Client: The target is methylmalonyl-CoA epimerase: MIKGVDQIAIAVKDLEQAKRFYGEVLGLPMVHTEVLEEERVKVALFKVGQVEIELLEGIGEENPVAKFLAKRGEGLHHISLEVEDLEGTLVRLEKAGVPLIDKVPRKGASGTMVAFLHPQGCHGVLIELVEKRAG

The starting minibinder is: SRARAVRLIRRLRRARDRSRSPRIRRELASFADRLASVLRLYDERAGSPDADAFEDILDHFVIKFAREARAVERQQ

Consultant: Every structure and outcome here is a computed prediction, with no binding measured.

Client: The first candidate swaps binder Arg34 to Trp, Ile57 to Ser and Phe61 to Glu. What happens?

Consultant: Predicted binding is reduced, and the binder cannot be placed reliably. Arg34, on helix 2, originally pairs with target Asp102, while Ile57 and Phe61, on helix 3, cover target Ile101 and Phe116. Polar replacements probably suit that greasy patch poorly. The start remains our template, the best design so far.

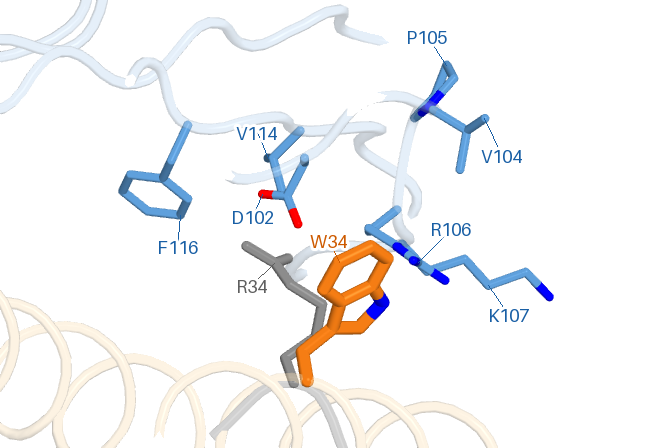
Arg34 to Trp overlaid on the earlier pose, with the old side chain gray, the new orange, and target residues including Asp102 and Arg106 blue. Only one of the repeated predictions is pictured each time, with dashes for its possible hydrogen bonds; some don't hold up in repeat predictions, and the text doesn't count them.

Client: And Phe61 to Tyr alone?

Consultant: Predicted binding is essentially unchanged. Either ring rests against target Phe116, so the hydroxyl seems to add little.

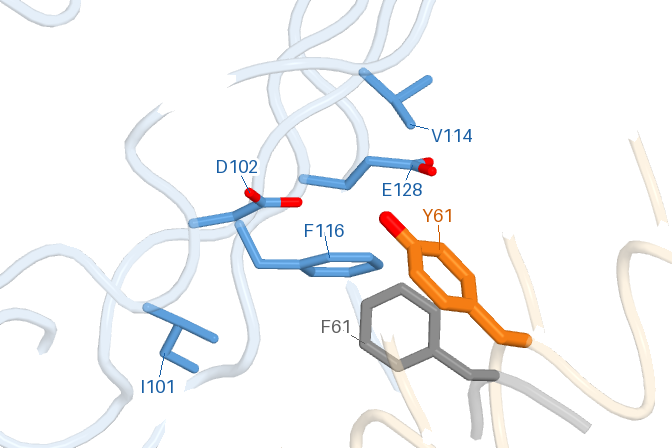
Phe61 to Tyr beside target Ile101 and Phe116.

Client: What about Arg4 to Phe, on helix 1?

Consultant: That is predicted to strengthen binding, and becomes the template. Arginine hydrogen-bonds to the target backbone but sits near positively charged target Arg40. Phenylalanine keeps the packing on target Glu62 through Pro64 and adds Glu39 and Arg40, plausibly replacing repulsion with useful contact.

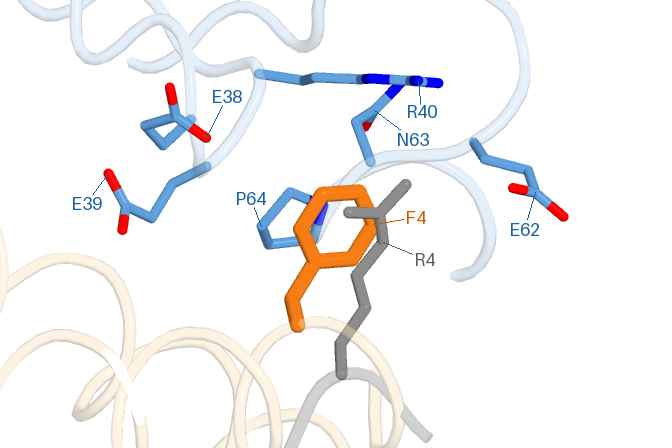
Arg4 to Phe near target Glu39, Arg40 and Pro64.

Client: Leu8 to Val, His60 to Phe and Phe65 to Trp?

Consultant: Together they are predicted to weaken binding. On helix 3, Phe60 cannot make histidine's hydrogen bonds to target His78 and Glu128, a possible cause. Val8 meets target Glu39, and Trp65 retains contact with target Ala109.

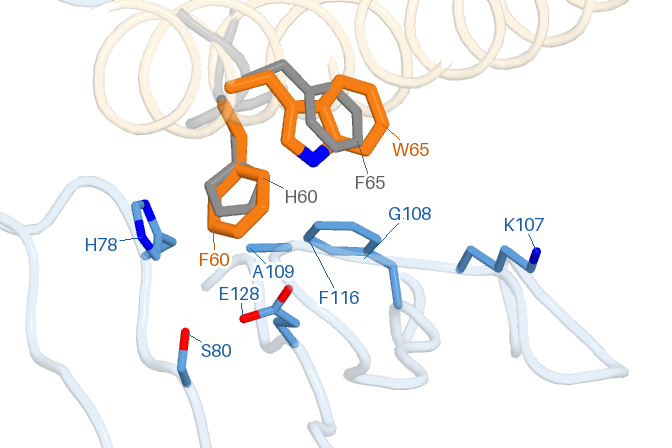
His60 to Phe and Phe65 to Trp near target His78, Ala109 and Glu128.

Client: Asp50 to Thr with Asp56 to Glu, early in helix 3?

Consultant: Predicted binding is reduced. Thr50 touches target His118 without aspartate's hydrogen bond, which may matter, since Glu56 preserves the salt bridge to target Arg72.

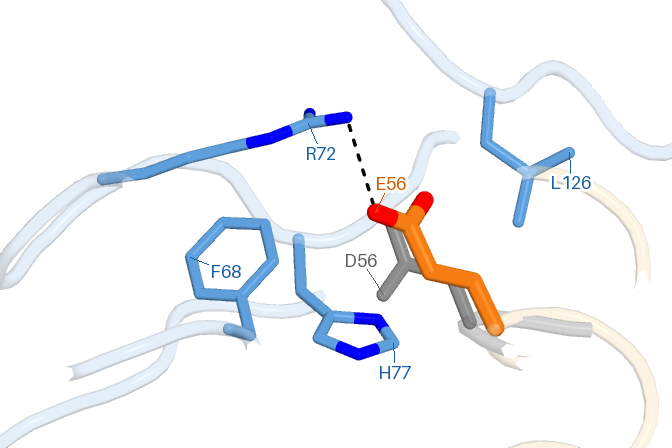
Asp56 to Glu beside target Arg72.

Client: How about Leu41 to Phe, Glu68 to Ser and Arg70 to Phe?

Consultant: These swaps are predicted to weaken binding. Phe41 reaches target Arg106 from helix 2, but position 68 loses its hydrogen bond to target Ser110, and position 70 its polar links to target Glu34 and Val35. The added packing apparently cannot compensate.

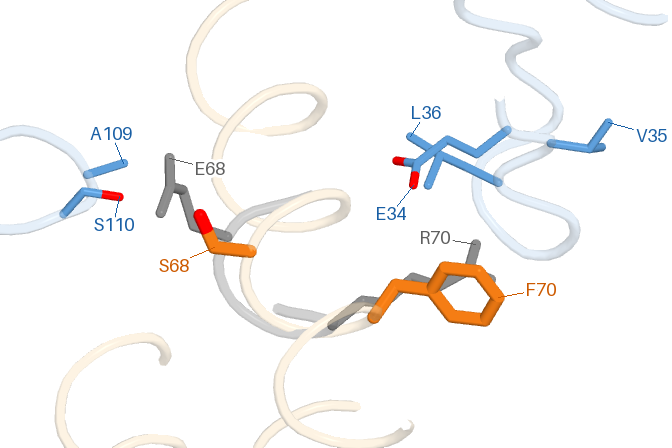
Arg70 to Phe and Glu68 to Ser near target Glu34, Leu36 and Ser110.

Client: Ile57 to Gly, Arg70 to Val and Arg74 to Lys?

Consultant: Predicted binding is greatly reduced. Glycine removes the side chain lying against target Ile101, Phe116 and Leu126, and may loosen helix 3. Both arginines' salt bridges to target Glu34 also disappear, so the blame cannot be separated.

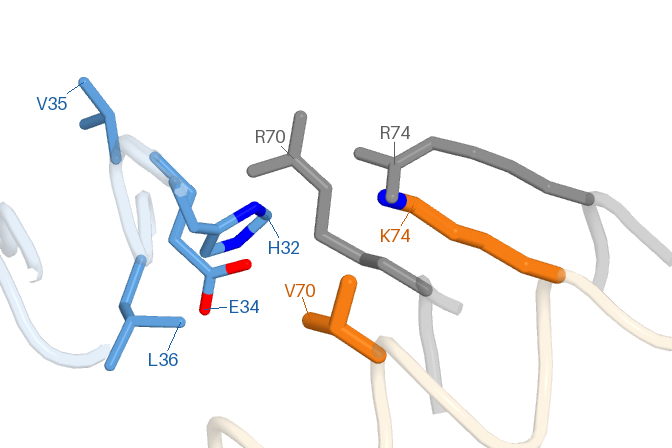
Arg70 to Val and Arg74 to Lys near target His32 and Glu34.

Client: Ser30 to Ala with Arg70 to Asn?

Consultant: Predicted binding is improved, and both enter the template. On helix 2, Ala30 touches target Lys107, where serine had no lasting partner, and neighboring binder Phe31 gains contacts along that loop. Asn70 trades arginine's broader contacts for a hydrogen bond to target Glu34. Either swap could be responsible.

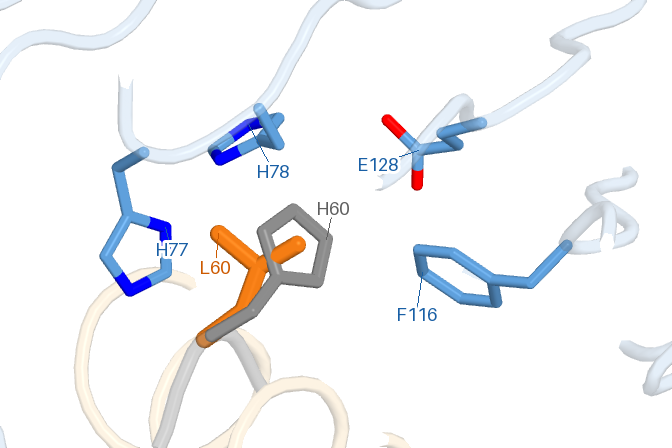
His60 to Leu near target His78, Phe116 and Glu128.

Client: Before building on that, what does Asp52 to Gly with His60 to Leu do on the earlier template, carrying only Phe4?

Consultant: Predicted binding stays about level, despite losing Asp52's salt bridge to target Lys71 and His60's hydrogen bonds. Leu60 still lies against target His78 and Phe116, so lost hydrogen bonds alone seem insufficient to explain the Phe60 candidate. This pair precedes Ala30 and Asn70 and is not kept.

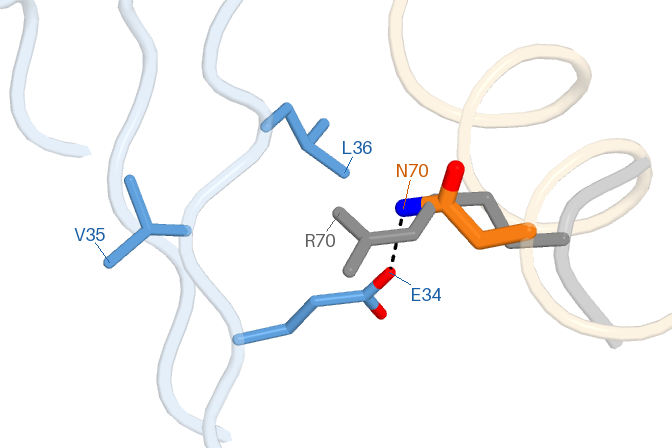
Arg70 to Asn beside target Glu34, Val35 and Leu36.

Client: With Ala30 and Asn70 in place, what about Ala30 to Glu, Phe31 to Trp and Phe61 to Leu?

Consultant: The trio is predicted to strengthen binding and joins the template. Glu30 adds a salt bridge to target Lys107, Trp31 hydrogen-bonds to the backbone of target Gly108, and Leu61 keeps contact with target Phe116. Complementary charge and tryptophan's hydrogen-bond donor plausibly suit the loop, though neither is isolated.

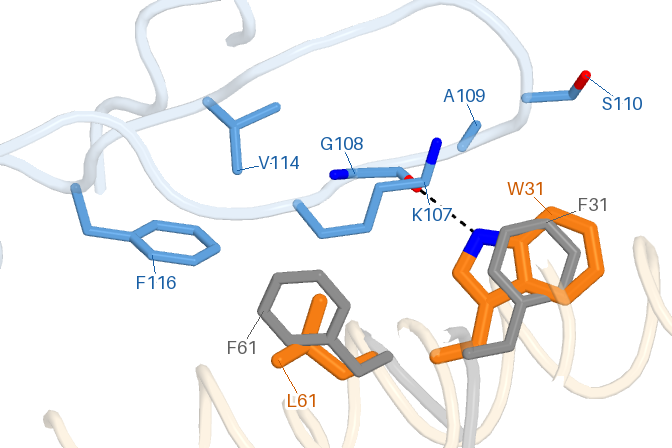
Phe31 to Trp and Phe61 to Leu near target Lys107, Gly108 and Phe116.

Client: Arg34 to Asn and Phe54 to Ile?

Consultant: Predicted binding is reduced. Asn34 finds hydrogen bonds to target Arg106 and Lys107 but gives up the salt bridge to target Asp102. The smaller Ile54 only grazes target Ile101, which phenylalanine covers. Both losses may contribute.

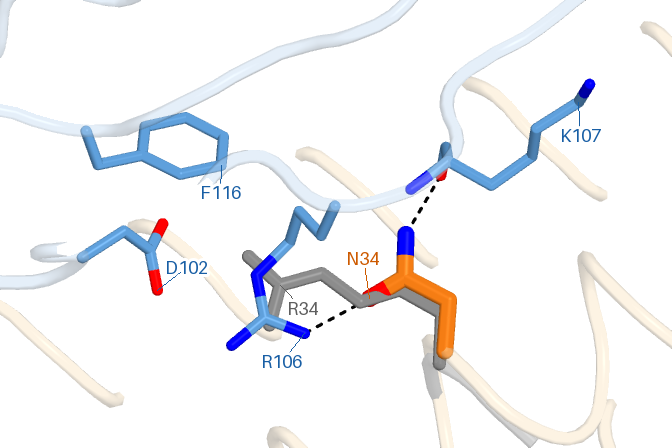
Arg34 to Asn near target Asp102, Arg106 and Lys107.

Client: Ser37 to Glu with His60 to Leu?

Consultant: There is little change in predicted binding. Position 37, previously unengaged on helix 2, pairs with target Arg106, while Leu60 sheds histidine's hydrogen bonds but keeps most packing. The effects may be small or cancel.

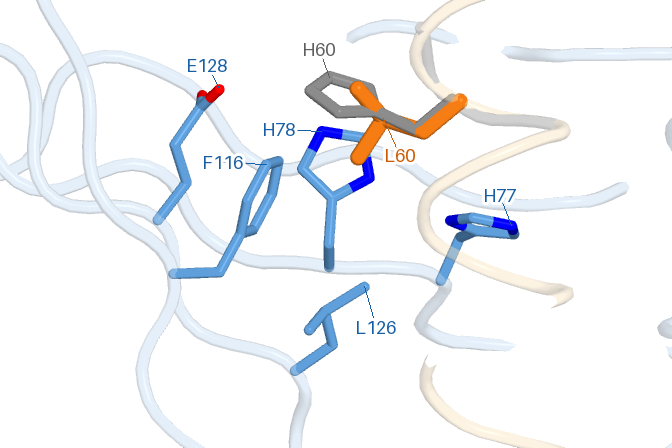
His60 to Leu among target His78, Phe116 and Leu126.

Client: Glu30 to Tyr and Ile63 to Val?

Consultant: This pair is predicted to weaken binding sharply. Tyr30 forfeits the salt bridge to target Lys107. On helix 3, Ile63 nestles among target Leu36, Val41, Leu56 and Pro64; the shorter valine misses Leu56, probably underfilling this hydrophobic pocket.

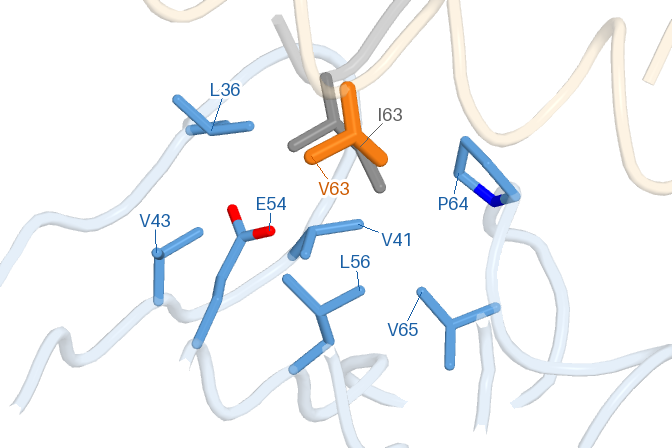
Ile63 to Val among target Leu36, Val41, Leu56 and Pro64.

Client: And Ile63 to Tyr with Lys64 to Ala?

Consultant: Predicted binding is greatly reduced. Of the pocket contacts, tyrosine keeps only target Leu56, suggesting it is too bulky to fit. Alanine also removes the salt bridge to target Glu128.

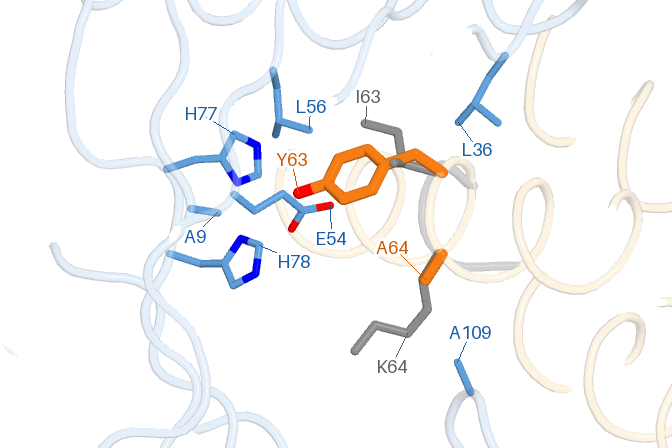
Ile63 to Tyr and Lys64 to Ala near target Leu56 and Ala109.

Client: Ala53 to Asp, Phe54 to Trp and His60 to Leu?

Consultant: The combination is predicted to weaken binding. Asp53 still touches target Pro119, Trp54 still meets target Ile101, and Leu60 drops hydrogen bonds that seem dispensable in other candidates. The contacts offer no clear explanation.

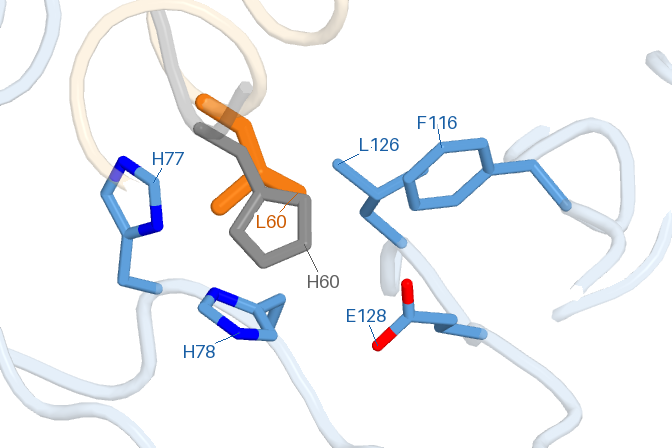
His60 to Leu near target His77, His78 and Phe116.

Client: His60 to Tyr, Ile63 to Arg and Lys64 to Trp?

Consultant: Predicted binding is severely reduced, with no dependable arrangement of the complex. Putting a charge into isoleucine's hydrophobic pocket, while large rings replace both partners of target Glu128, probably disrupts the interface's center.

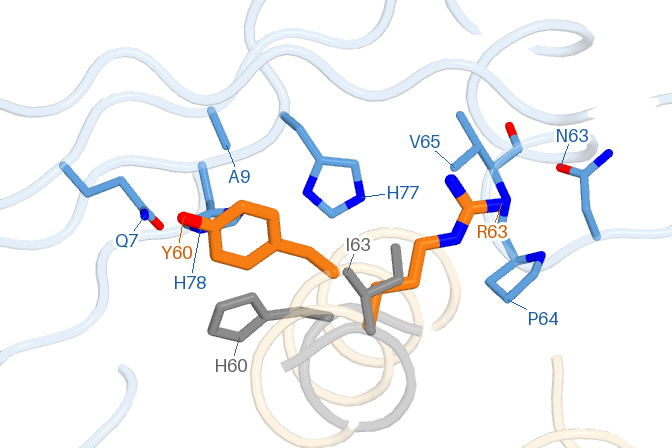
His60 to Tyr and Ile63 to Arg overlaid on the earlier pose, near target Pro64 and His78.

Client: Asp52 to Glu with Glu68 to Leu?

Consultant: They are predicted to weaken binding. Glu52 maintains the salt bridge to target Lys71. Leu68 stays against target Ala109 but cannot hydrogen-bond to the backbone of target Ser110, perhaps the costlier change.

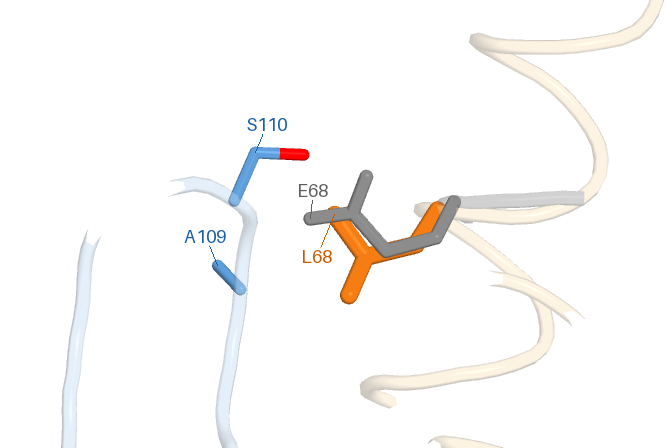
Glu68 to Leu beside target Ala109 and Ser110.

Client: What does Ala53 to Asp do alone?

Consultant: It leaves predicted binding about unchanged, and either residue touches target Pro119. That points toward Trp54, or a combined effect, in the earlier candidate containing Asp53.

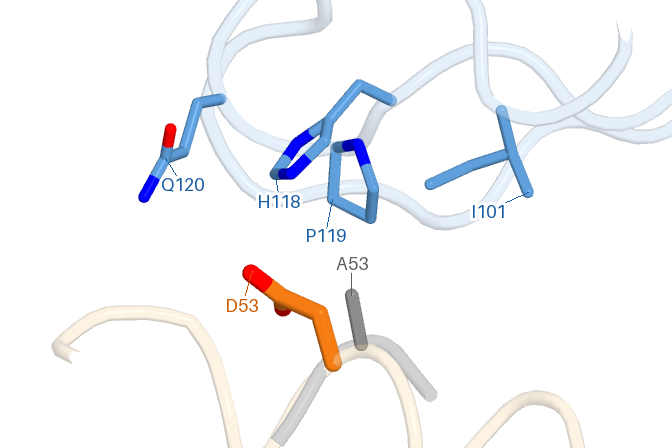
Ala53 to Asp near target His118 and Pro119.

Client: And Ile63 to Val, Ala66 to Leu and Asn70 to Asp?

Consultant: Predicted binding is greatly reduced. Val63 only brushes the pocket, and Asp70 replaces a hydrogen bond with a like charge beside target Glu34. Both plausibly hurt, while Leu66 keeps alanine's partners, target Leu36 and Glu39.

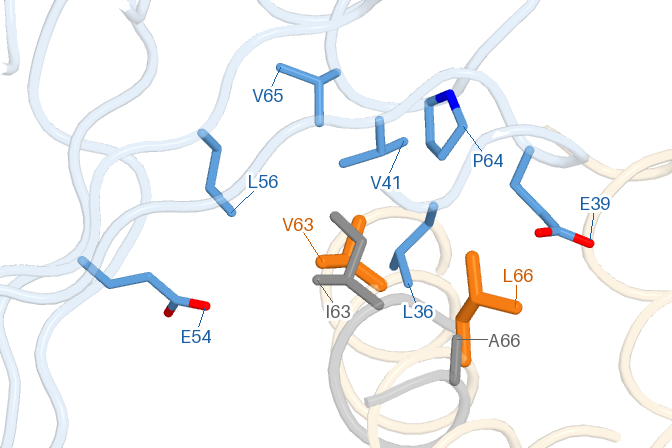
Ile63 to Val and Ala66 to Leu near target Leu36, Glu39 and Leu56.

Client: Which design comes out best overall?

Consultant: The template carrying Phe4, Glu30, Trp31, Leu61 and Asn70, with a confidently modelled interface and predicted binding greatly improved over the start: SRAFAVRLIRRLRRARDRSRSPRIRRELAEWADRLASVLRLYDERAGSPDADAFEDILDHLVIKFAREANAVERQQ

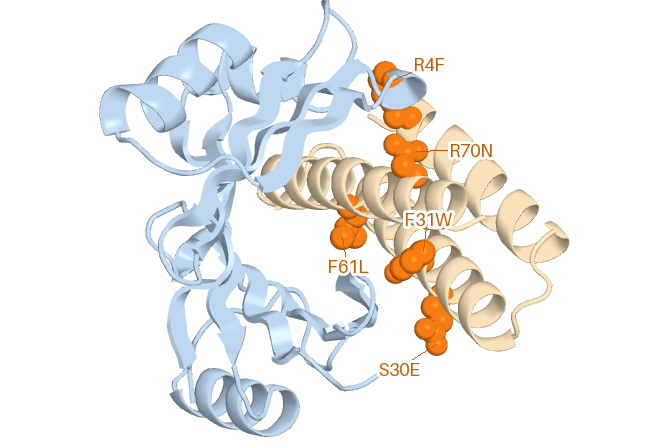
The final complex, with the target pale blue, the binder pale orange and side chains differing from the start as orange spheres.

Client: So what does this target want from a binder?

Consultant: The predictions favor a snug hydrophobic face on helix 3: Ile63 in the pocket around target Leu56, and Phe54, Ile57 and Leu61 across target Ile101 and Phe116. Binder position 61 also accepts phenylalanine or tyrosine, and position 60 appears to accept histidine or leucine.

Around that core, they favor an aromatic ring at binder position 4, and Glu30 and Trp31 against the target's Lys107 loop. Polar partners complete the interface: Arg34 for target Asp102, Lys64 for target Glu128, Glu68 for target Ser110, and Asn70 and Arg74 for target Glu34.

They disfavor resizing or charging Ile63, stripping Ile57, or placing an acid beside target Glu34, though those warnings all come from combined swaps.